Side-chain preferences of a minibinder directed at ParE

The target is the plasmid stabilization system protein ParE from Verrucomicrobiota, with the sequence: MTAKLILTPEARADIAQAAAWYRERSIFAAEQFLLAVGVVFARIEAQPTSQVVIDIETGVRRALLRKFPHRVLYLIDGEQLVVFAVIHHGRDRPAWRERLE

The starting design is a 78-residue minibinder: ESPMTLEEGIERLRRERSENEDKLVDFPLSVLLRKVREEAEEEGEEELVFESEEEFYEYLRKSKFRGLYTLFRALANQ

Computed backbone of the complex, before any changes:
């Protein structure tokens, strides 16, 4: 229990927008999406270094959501886990880099 | 600070949401609260009594719904 998870404003918006998108189509899908995000958050809180590093220069790590095309991007910053993106897998890798600056 | 039941803890979280009036967290909170109630029923924990709010929050942090609780708190505490 050494790290605390925080969300950047951008990651917060990512989650809210995805949940809203699913909710307009299927409230059950939206619930499953939130549950899947929660599972990932619990996993990275428990084992922050267990997820693959996808960019060596920044140390960005990626965790996948089960059954959803989204991925969670985060950094370990001292005692904090900084989740800065929850974005659709395979979309626009360069776009998330702008959030790190 | 007085002892509280699981249902009182749930109502405390619901009241906390109302005071914040942050619509972005409304749906995640509703999912969390339903799951907490469902899991308590499945585990026979409906009658739990917590000696304080902090004890209730620790129950959430150590349960099956800790990830969903973390998500709710992260969304609510910008």
């Amino acid at each position: 229990m050494t790290a605390k998870l925080i969300l950047t404003p951008e990651a917060r918006a990512d989650i809210a927008q995805a949940a809203a998108w699913y909710r307009e189509r299927s409230i059950f899908a939206a619930e499953q999406f939130l549950l899947a995000v929660g599972v990932v958050f619990a996993r990275i809180e428990a084992q922050p270094t267990s997820q693959v590093v996808i960019d060596i220069e920044t140390g960005v790590r990626r965790a996948l959501l089960r059954k959803f095309p989204h991925r969670v991007l985060y950094l370990i910053d001292g005692e904090q886990l900084v989740v800065f993106a929850v974005i659709h897998h395979g979309r626009d890798r360069p776009a998330w880099r702008e959030r790190l600056e | 600070e007085s002892p509280m039941t699981l249902e009182e803890g749930i109502e405390r979280l619901r009241r906390e949401r109302s005071e914040n009036e942050d619509k972005l967290v409304d749906f995640p909170l509703s999912v969390l609260l339903r799951k907490v109630r469902e899991e308590a029923e499945e585990e026979g924990e409906e009658e739990l009594v917590f000696e304080s709010e902090e004890e209730f929050y620790e129950y959430l942090r150590k349960s099956k719904f800790r990830g969903l609780y973390t998500l709710f708190r992260a969304l609510a505490n910008q």

All structures and outcomes here are computed predictions, and no binding was measured.

The first trial, Leu75Tyr, replaces a leucine in the binder's fourth helix that lies against target Leu7 and Arg12 and makes a backbone hydrogen bond with the latter. Once this mutation is in the sequence, predicted affinity falls below that of the baseline, the best design so far. Tyrosine retains these partners and reaches target Ile15, but binder Leu71 loses target Leu34. The larger ring may disturb the seating of the helix, and it is not kept.

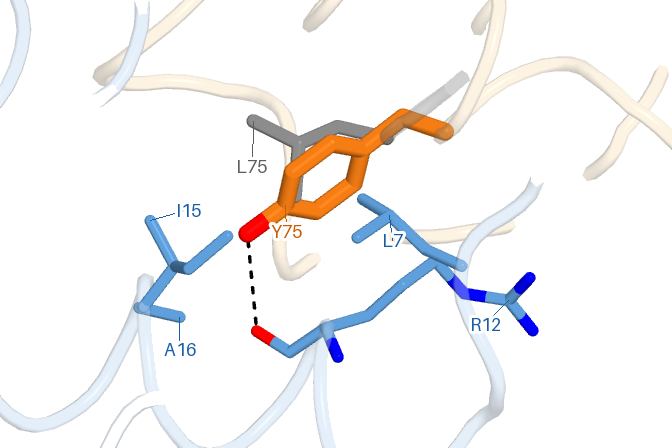
Leu75Tyr beside target Leu7, Arg12, Ile15 and Ala16, with the old side chain in gray, the new one in orange and target residues in blue. The close-ups each come from a single predicted structure, whose polar contacts are dashed; the text follows the consensus of the predictions, so the two can differ.

Pro28Arg + Thr70Ile alters a second-helix proline resting on target Leu34 and a fourth-helix threonine that touches target Leu5 and hydrogen-bonds to Glu45. Relative to the baseline, the pair is predicted to bind far worse. No reliable arrangement of the complex emerges, so its contacts cannot be read. A charge beside a hydrophobic leucine and a lost hydrogen bond are both possible causes, and the pair is dropped.

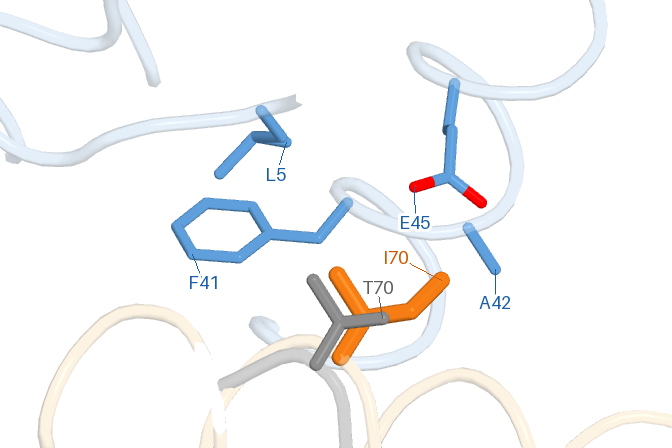
Thr70Ile with target Leu5, Phe41, Ala42 and Glu45.

Lys23Pro changes a second-helix residue that has no stable contact with the target. With it included, the binder is expected to track the baseline closely. Proline likewise stays clear of the target, and although binder Leu75 loses its packing against target Arg12, little seems to follow. Lysine is retained.

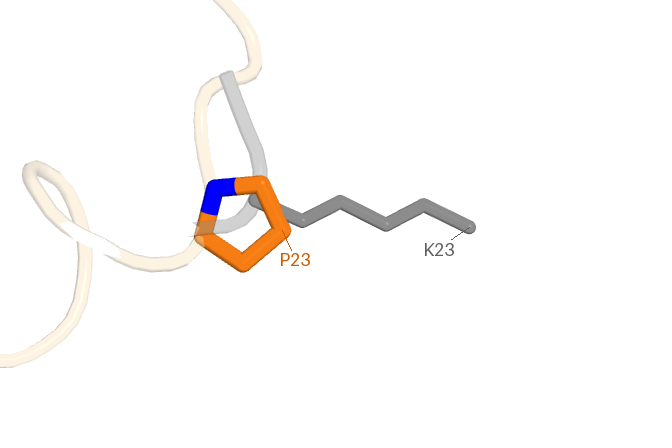
Lys23Pro, with no target residue near enough to be drawn.

Pro28Val returns to the proline that meets target Leu34. Once valine is in place, modelled affinity is higher. It touches the same leucine, while binder Leu24 shifts from target Arg12 to Ile15, a more hydrophobic partner. Valine restores the backbone amide hydrogen that proline lacks, which may let the helix settle more comfortably. This design becomes the baseline.

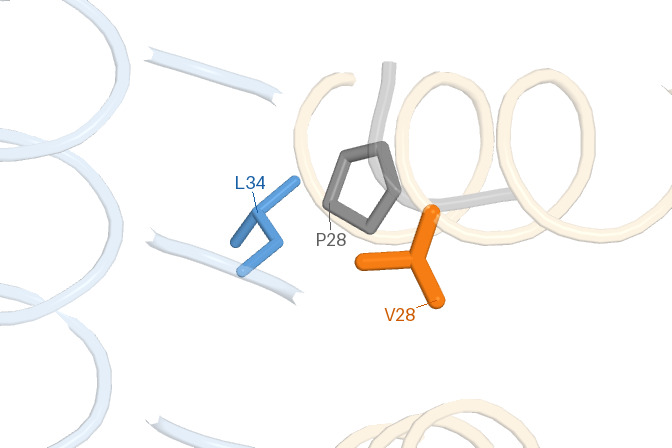
Pro28Val next to target Leu34.

Arg17Ala + Lys35Arg combines a loop position lacking any lasting target contact with a second-helix lysine that grazes target Gln32 and Leu35. Compared with the baseline, the pair is predicted to bind better. Ala17 remains away from the interface and Arg35 brushes the same residues, so the contacts do not explain the gain. Both mutations are carried forward.

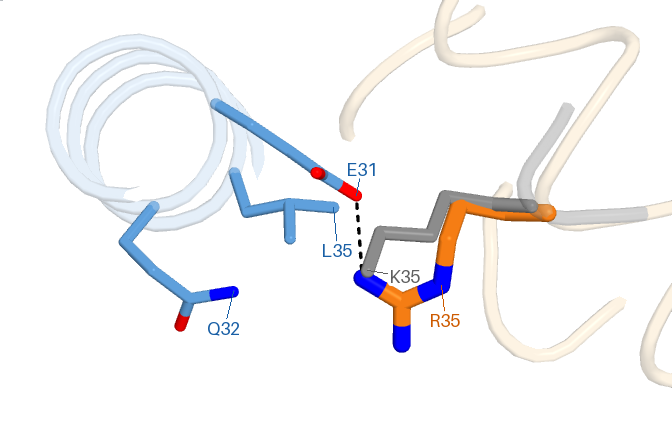
Lys35Arg near target Glu31, Gln32 and Leu35.

Phe27Leu + Ala74Tyr shrinks a second-helix side chain spread across target Arg23, Ile27, Ala30 and Leu34, and enlarges a fourth-helix alanine facing target Leu7 and Phe41. Carrying both, the binder is expected to fall far short of the baseline. Leu27 reaches only target Leu34, and Tyr74 meets target Ile6 and Leu7. Binder Thr70, Leu71 and Leu75 lose target Phe41, Leu34 and Leu7, respectively. These losses suggest that tyrosine pries the fourth helix away, though the smaller residue at 27 may contribute. Neither is kept.

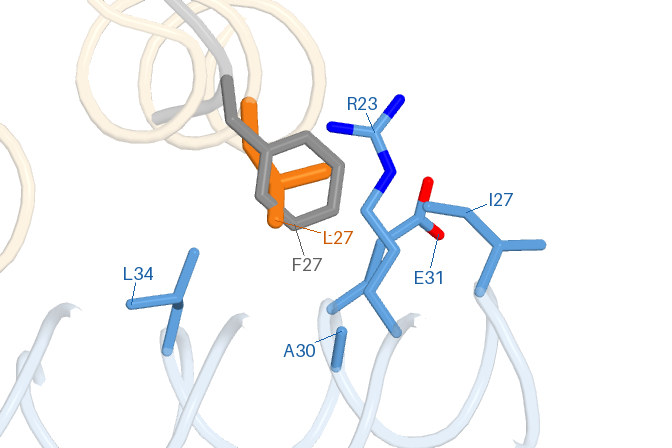
Phe27Leu with target Arg23, Ile27, Ala30, Glu31 and Leu34.

Val28Ala + Arg35Lys trims the valine on target Leu34 and reverts the arginine that skims target Gln32 and Leu35. With these in the sequence, predicted affinity is essentially unchanged. Ala28 only just reaches Leu34, whereas Lys35 settles against Leu35. The effects may offset each other, or both positions may be permissive. The baseline stands.

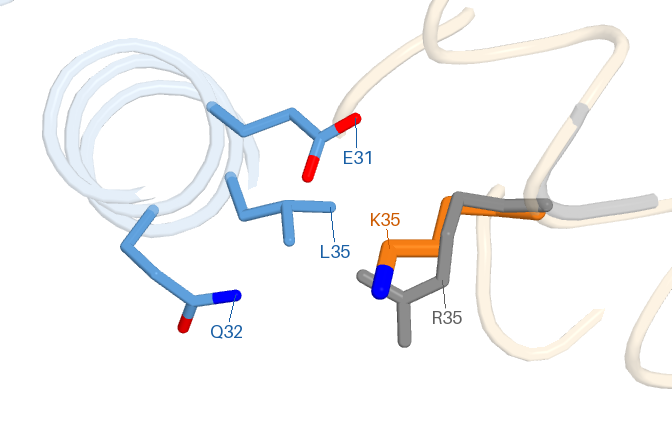
Arg35Lys near target Glu31, Gln32 and Leu35.

Leu68Met + Ala74Met acts on the fourth helix, where the leucine covers target Leu34 and Leu35 and the alanine adjoins target Leu7 and Phe41. Relative to the baseline, this design is modelled as the weaker binder. Met68 preserves the leucine's contacts, but Met74 exchanges Phe41 for target Leu5. Together with the tyrosine result, this suggests limited room at position 74, although neither substitution there is tested alone. The pair is discarded.

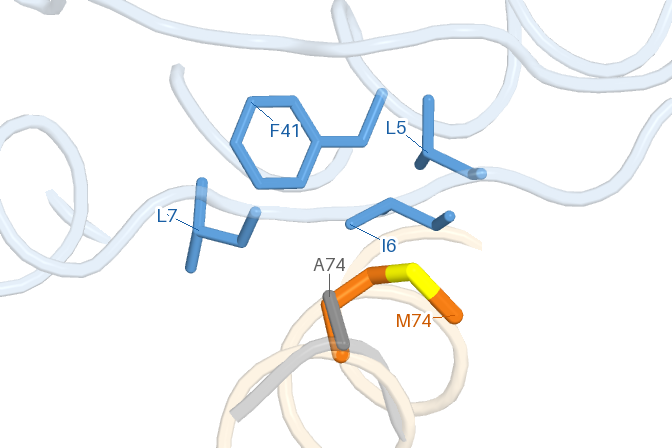
Ala74Met among target Leu5, Ile6, Leu7 and Phe41.

Thr70Ile + Leu71Met changes fourth-helix neighbours: the threonine now lies against target Phe41, and the leucine against target Leu34, Val37 and Phe41. As long as both are included, the binder is predicted to outbind the baseline. Ile70 spans target Leu5, Phe41, Ala42 and Glu45, Met71 keeps the leucine's partners, and binder Phe65 gains target Leu35. Fuller coverage of a largely nonpolar surface is the likely reason, though the credit cannot be divided. Both enter the baseline. Since Ile70 is accommodated here, Arg28 becomes the likelier cause of the second trial's result.

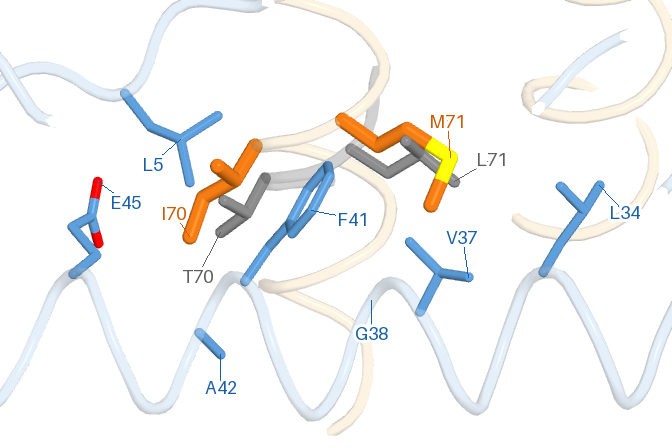
Thr70Ile + Leu71Met against target Leu5, Leu34, Val37, Gly38, Phe41, Ala42 and Glu45.

Val31Ile lengthens a second-helix residue in contact with target Glu31 and Leu35. Once it is introduced, computed affinity stays about level. Isoleucine keeps Glu31 and trades Leu35 for target Leu34, which binder Leu24 also gains and binder Val28 loses. The extra methyl group appears only to redistribute the packing, and valine stays.

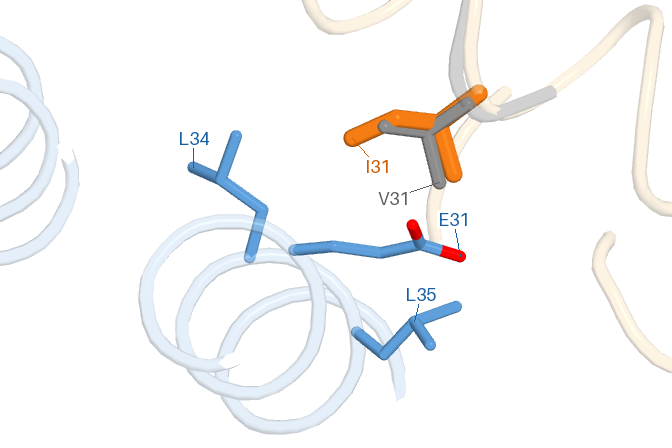
Val31Ile beside target Glu31, Leu34 and Leu35.

Phe27Arg + Leu48Lys replaces the ring lying across target Arg23, Ile27, Ala30, Glu31 and Leu34, along with a loop leucine that has no consistent target partner. Against the baseline, the pair is predicted to bind about equally well. Arg27 touches only target Arg23, bringing like charges together, and Lys48 stays off the interface. The contacts do not explain why this costs so little. The pair is not adopted.

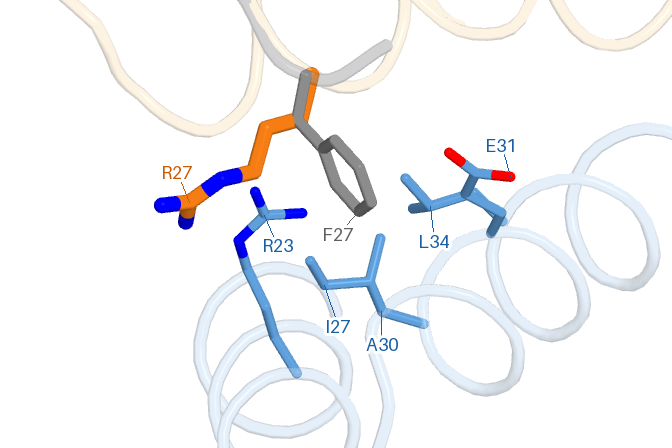
Phe27Arg with target Arg23, Ile27, Ala30, Glu31 and Leu34.

Phe27Arg + Ile70Ala removes the same ring and shortens the isoleucine that covers target Leu5, Phe41, Ala42 and Glu45. With both present, the binder is expected to underperform the baseline. Arg27 again lies against target Arg23, Ala70 makes only glancing contact with Leu5 and Glu45, and binder Phe65 leaves target Leu35. As the previous trial tolerates Arg27, lost packing at position 70 is the more probable cause. Both are set aside.

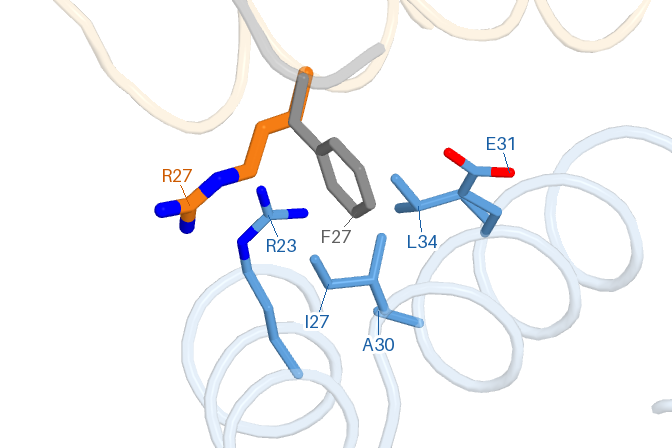
Phe27Arg, from the pairing with Ile70Ala, near target Arg23, Ile27, Ala30, Glu31 and Leu34.

Phe27Arg alone isolates the replacement of the ring that stretches from target Arg23 to Leu34. Once it is in the sequence, predicted affinity is about the same. Arginine touches both of those residues, despite sharing a positive charge with Arg23, and its aliphatic stem may partly stand in for the ring. Phenylalanine remains, but its broad contact seems dispensable, which strengthens the case against Ala70.

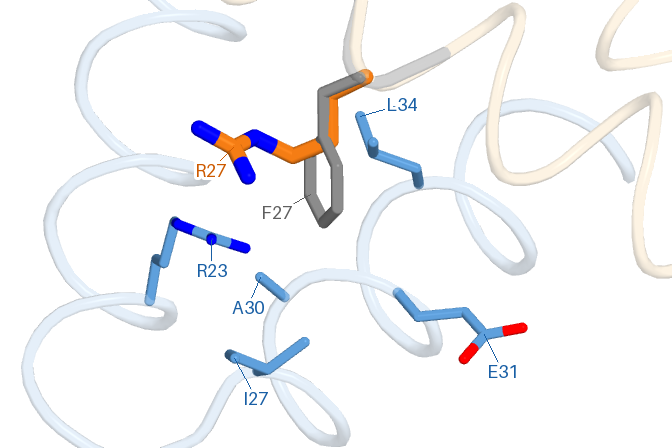
The single mutation Phe27Arg with target Arg23, Ile27, Ala30, Glu31 and Leu34.

Ile10Leu + Ile70Ala pairs a first-helix position making no regular target contact with the isoleucine on target Leu5, Phe41, Ala42 and Glu45. Relative to the baseline, predicted binding is weaker. Leu10 stays out of the interface, Ala70 scarcely reaches Glu45, and binder Phe65 again loses target Leu35. The same loss with a different accompanying mutation suggests that alanine is too small to cover this patch. Neither mutation is retained.

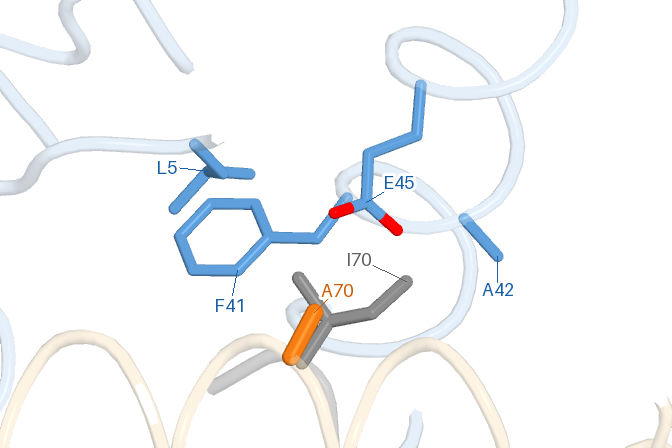
Ile70Ala facing target Leu5, Phe41, Ala42 and Glu45.

Ile70Gln puts a polar side chain in place of that isoleucine, over target Leu5, Phe41, Ala42 and Glu45. As long as it is included, the binder is expected to trail the baseline. Glutamine hydrogen-bonds to Glu45 and the backbone of Ala42, and binder Gln78 picks up target Leu7, but position 70 no longer touches Leu5 or Phe41. Hydrogen bonds that water could equally supply probably do not repay the lost hydrophobic burial, so isoleucine stays.

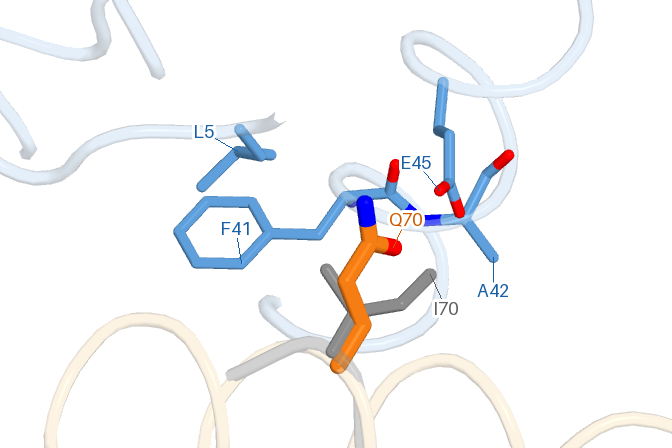
Ile70Gln with target Leu5, Phe41, Ala42 and Glu45.

Phe27Gln + Val28Leu changes the ring spanning target Arg23 to Leu34 and the adjacent valine, which also rests on Leu34. With both in place, modelled affinity hardly moves. Gln27 hydrogen-bonds to Arg23 and touches Leu34, Leu28 meets Leu34 only lightly, and binder Leu24 gains it. This part of the interface appears able to rearrange at little cost, and the baseline is unchanged.

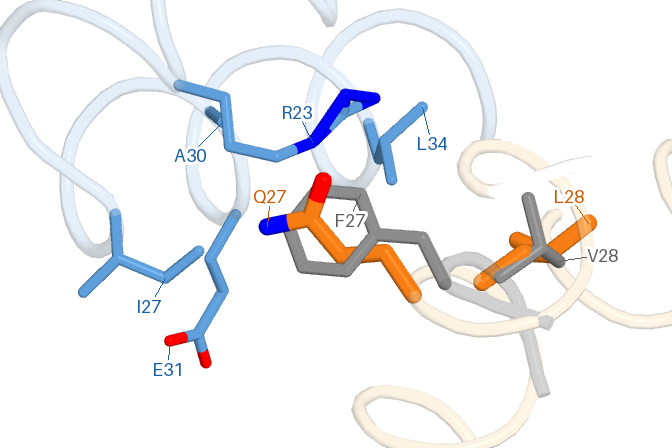
Phe27Gln + Val28Leu near target Arg23, Ile27, Ala30, Glu31 and Leu34.

The best design overall carries Arg17Ala + Pro28Val + Lys35Arg + Thr70Ile + Leu71Met. It has a confidently modelled interface and is predicted to bind far better than the starting design. Its sequence is: ESPMTLEEGIERLRREASENEDKLVDFVLSVLLRRVREEAEEEGEEELVFESEEEFYEYLRKSKFRGLYIMFRALANQ

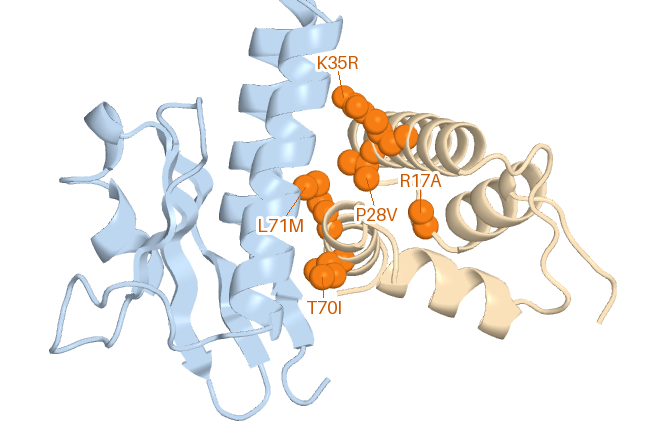
The final complex, with the target in pale blue, the binder in pale orange and side chains that differ from the start as orange spheres.

For this target, the predictions favor close hydrophobic packing by the binder's fourth helix. The clearest preference is at position 70, where isoleucine covers target Leu5 and Phe41 and is favored over small or polar residues. Binder Leu68 and Met71 continue the nonpolar surface across target Leu34, Leu35, Val37 and Phe41. Near target Leu7, the predictions favor leucine over tyrosine at 75 and, less certainly, keeping 74 small. Salt bridges from binder Arg34 to target Glu31 and from binder Arg66 to target Glu45 accompany this packing, though neither is tested.

The second helix appears more forgiving. Position 27 accepts phenylalanine, arginine or glutamine, position 31 takes valine or isoleucine, and position 28 favors an aliphatic residue such as valine over proline. On these predictions, a designer should avoid arginine at 28, added bulk at 74 and 75, and any exchange of hydrophobic coverage for hydrogen bonds at 70.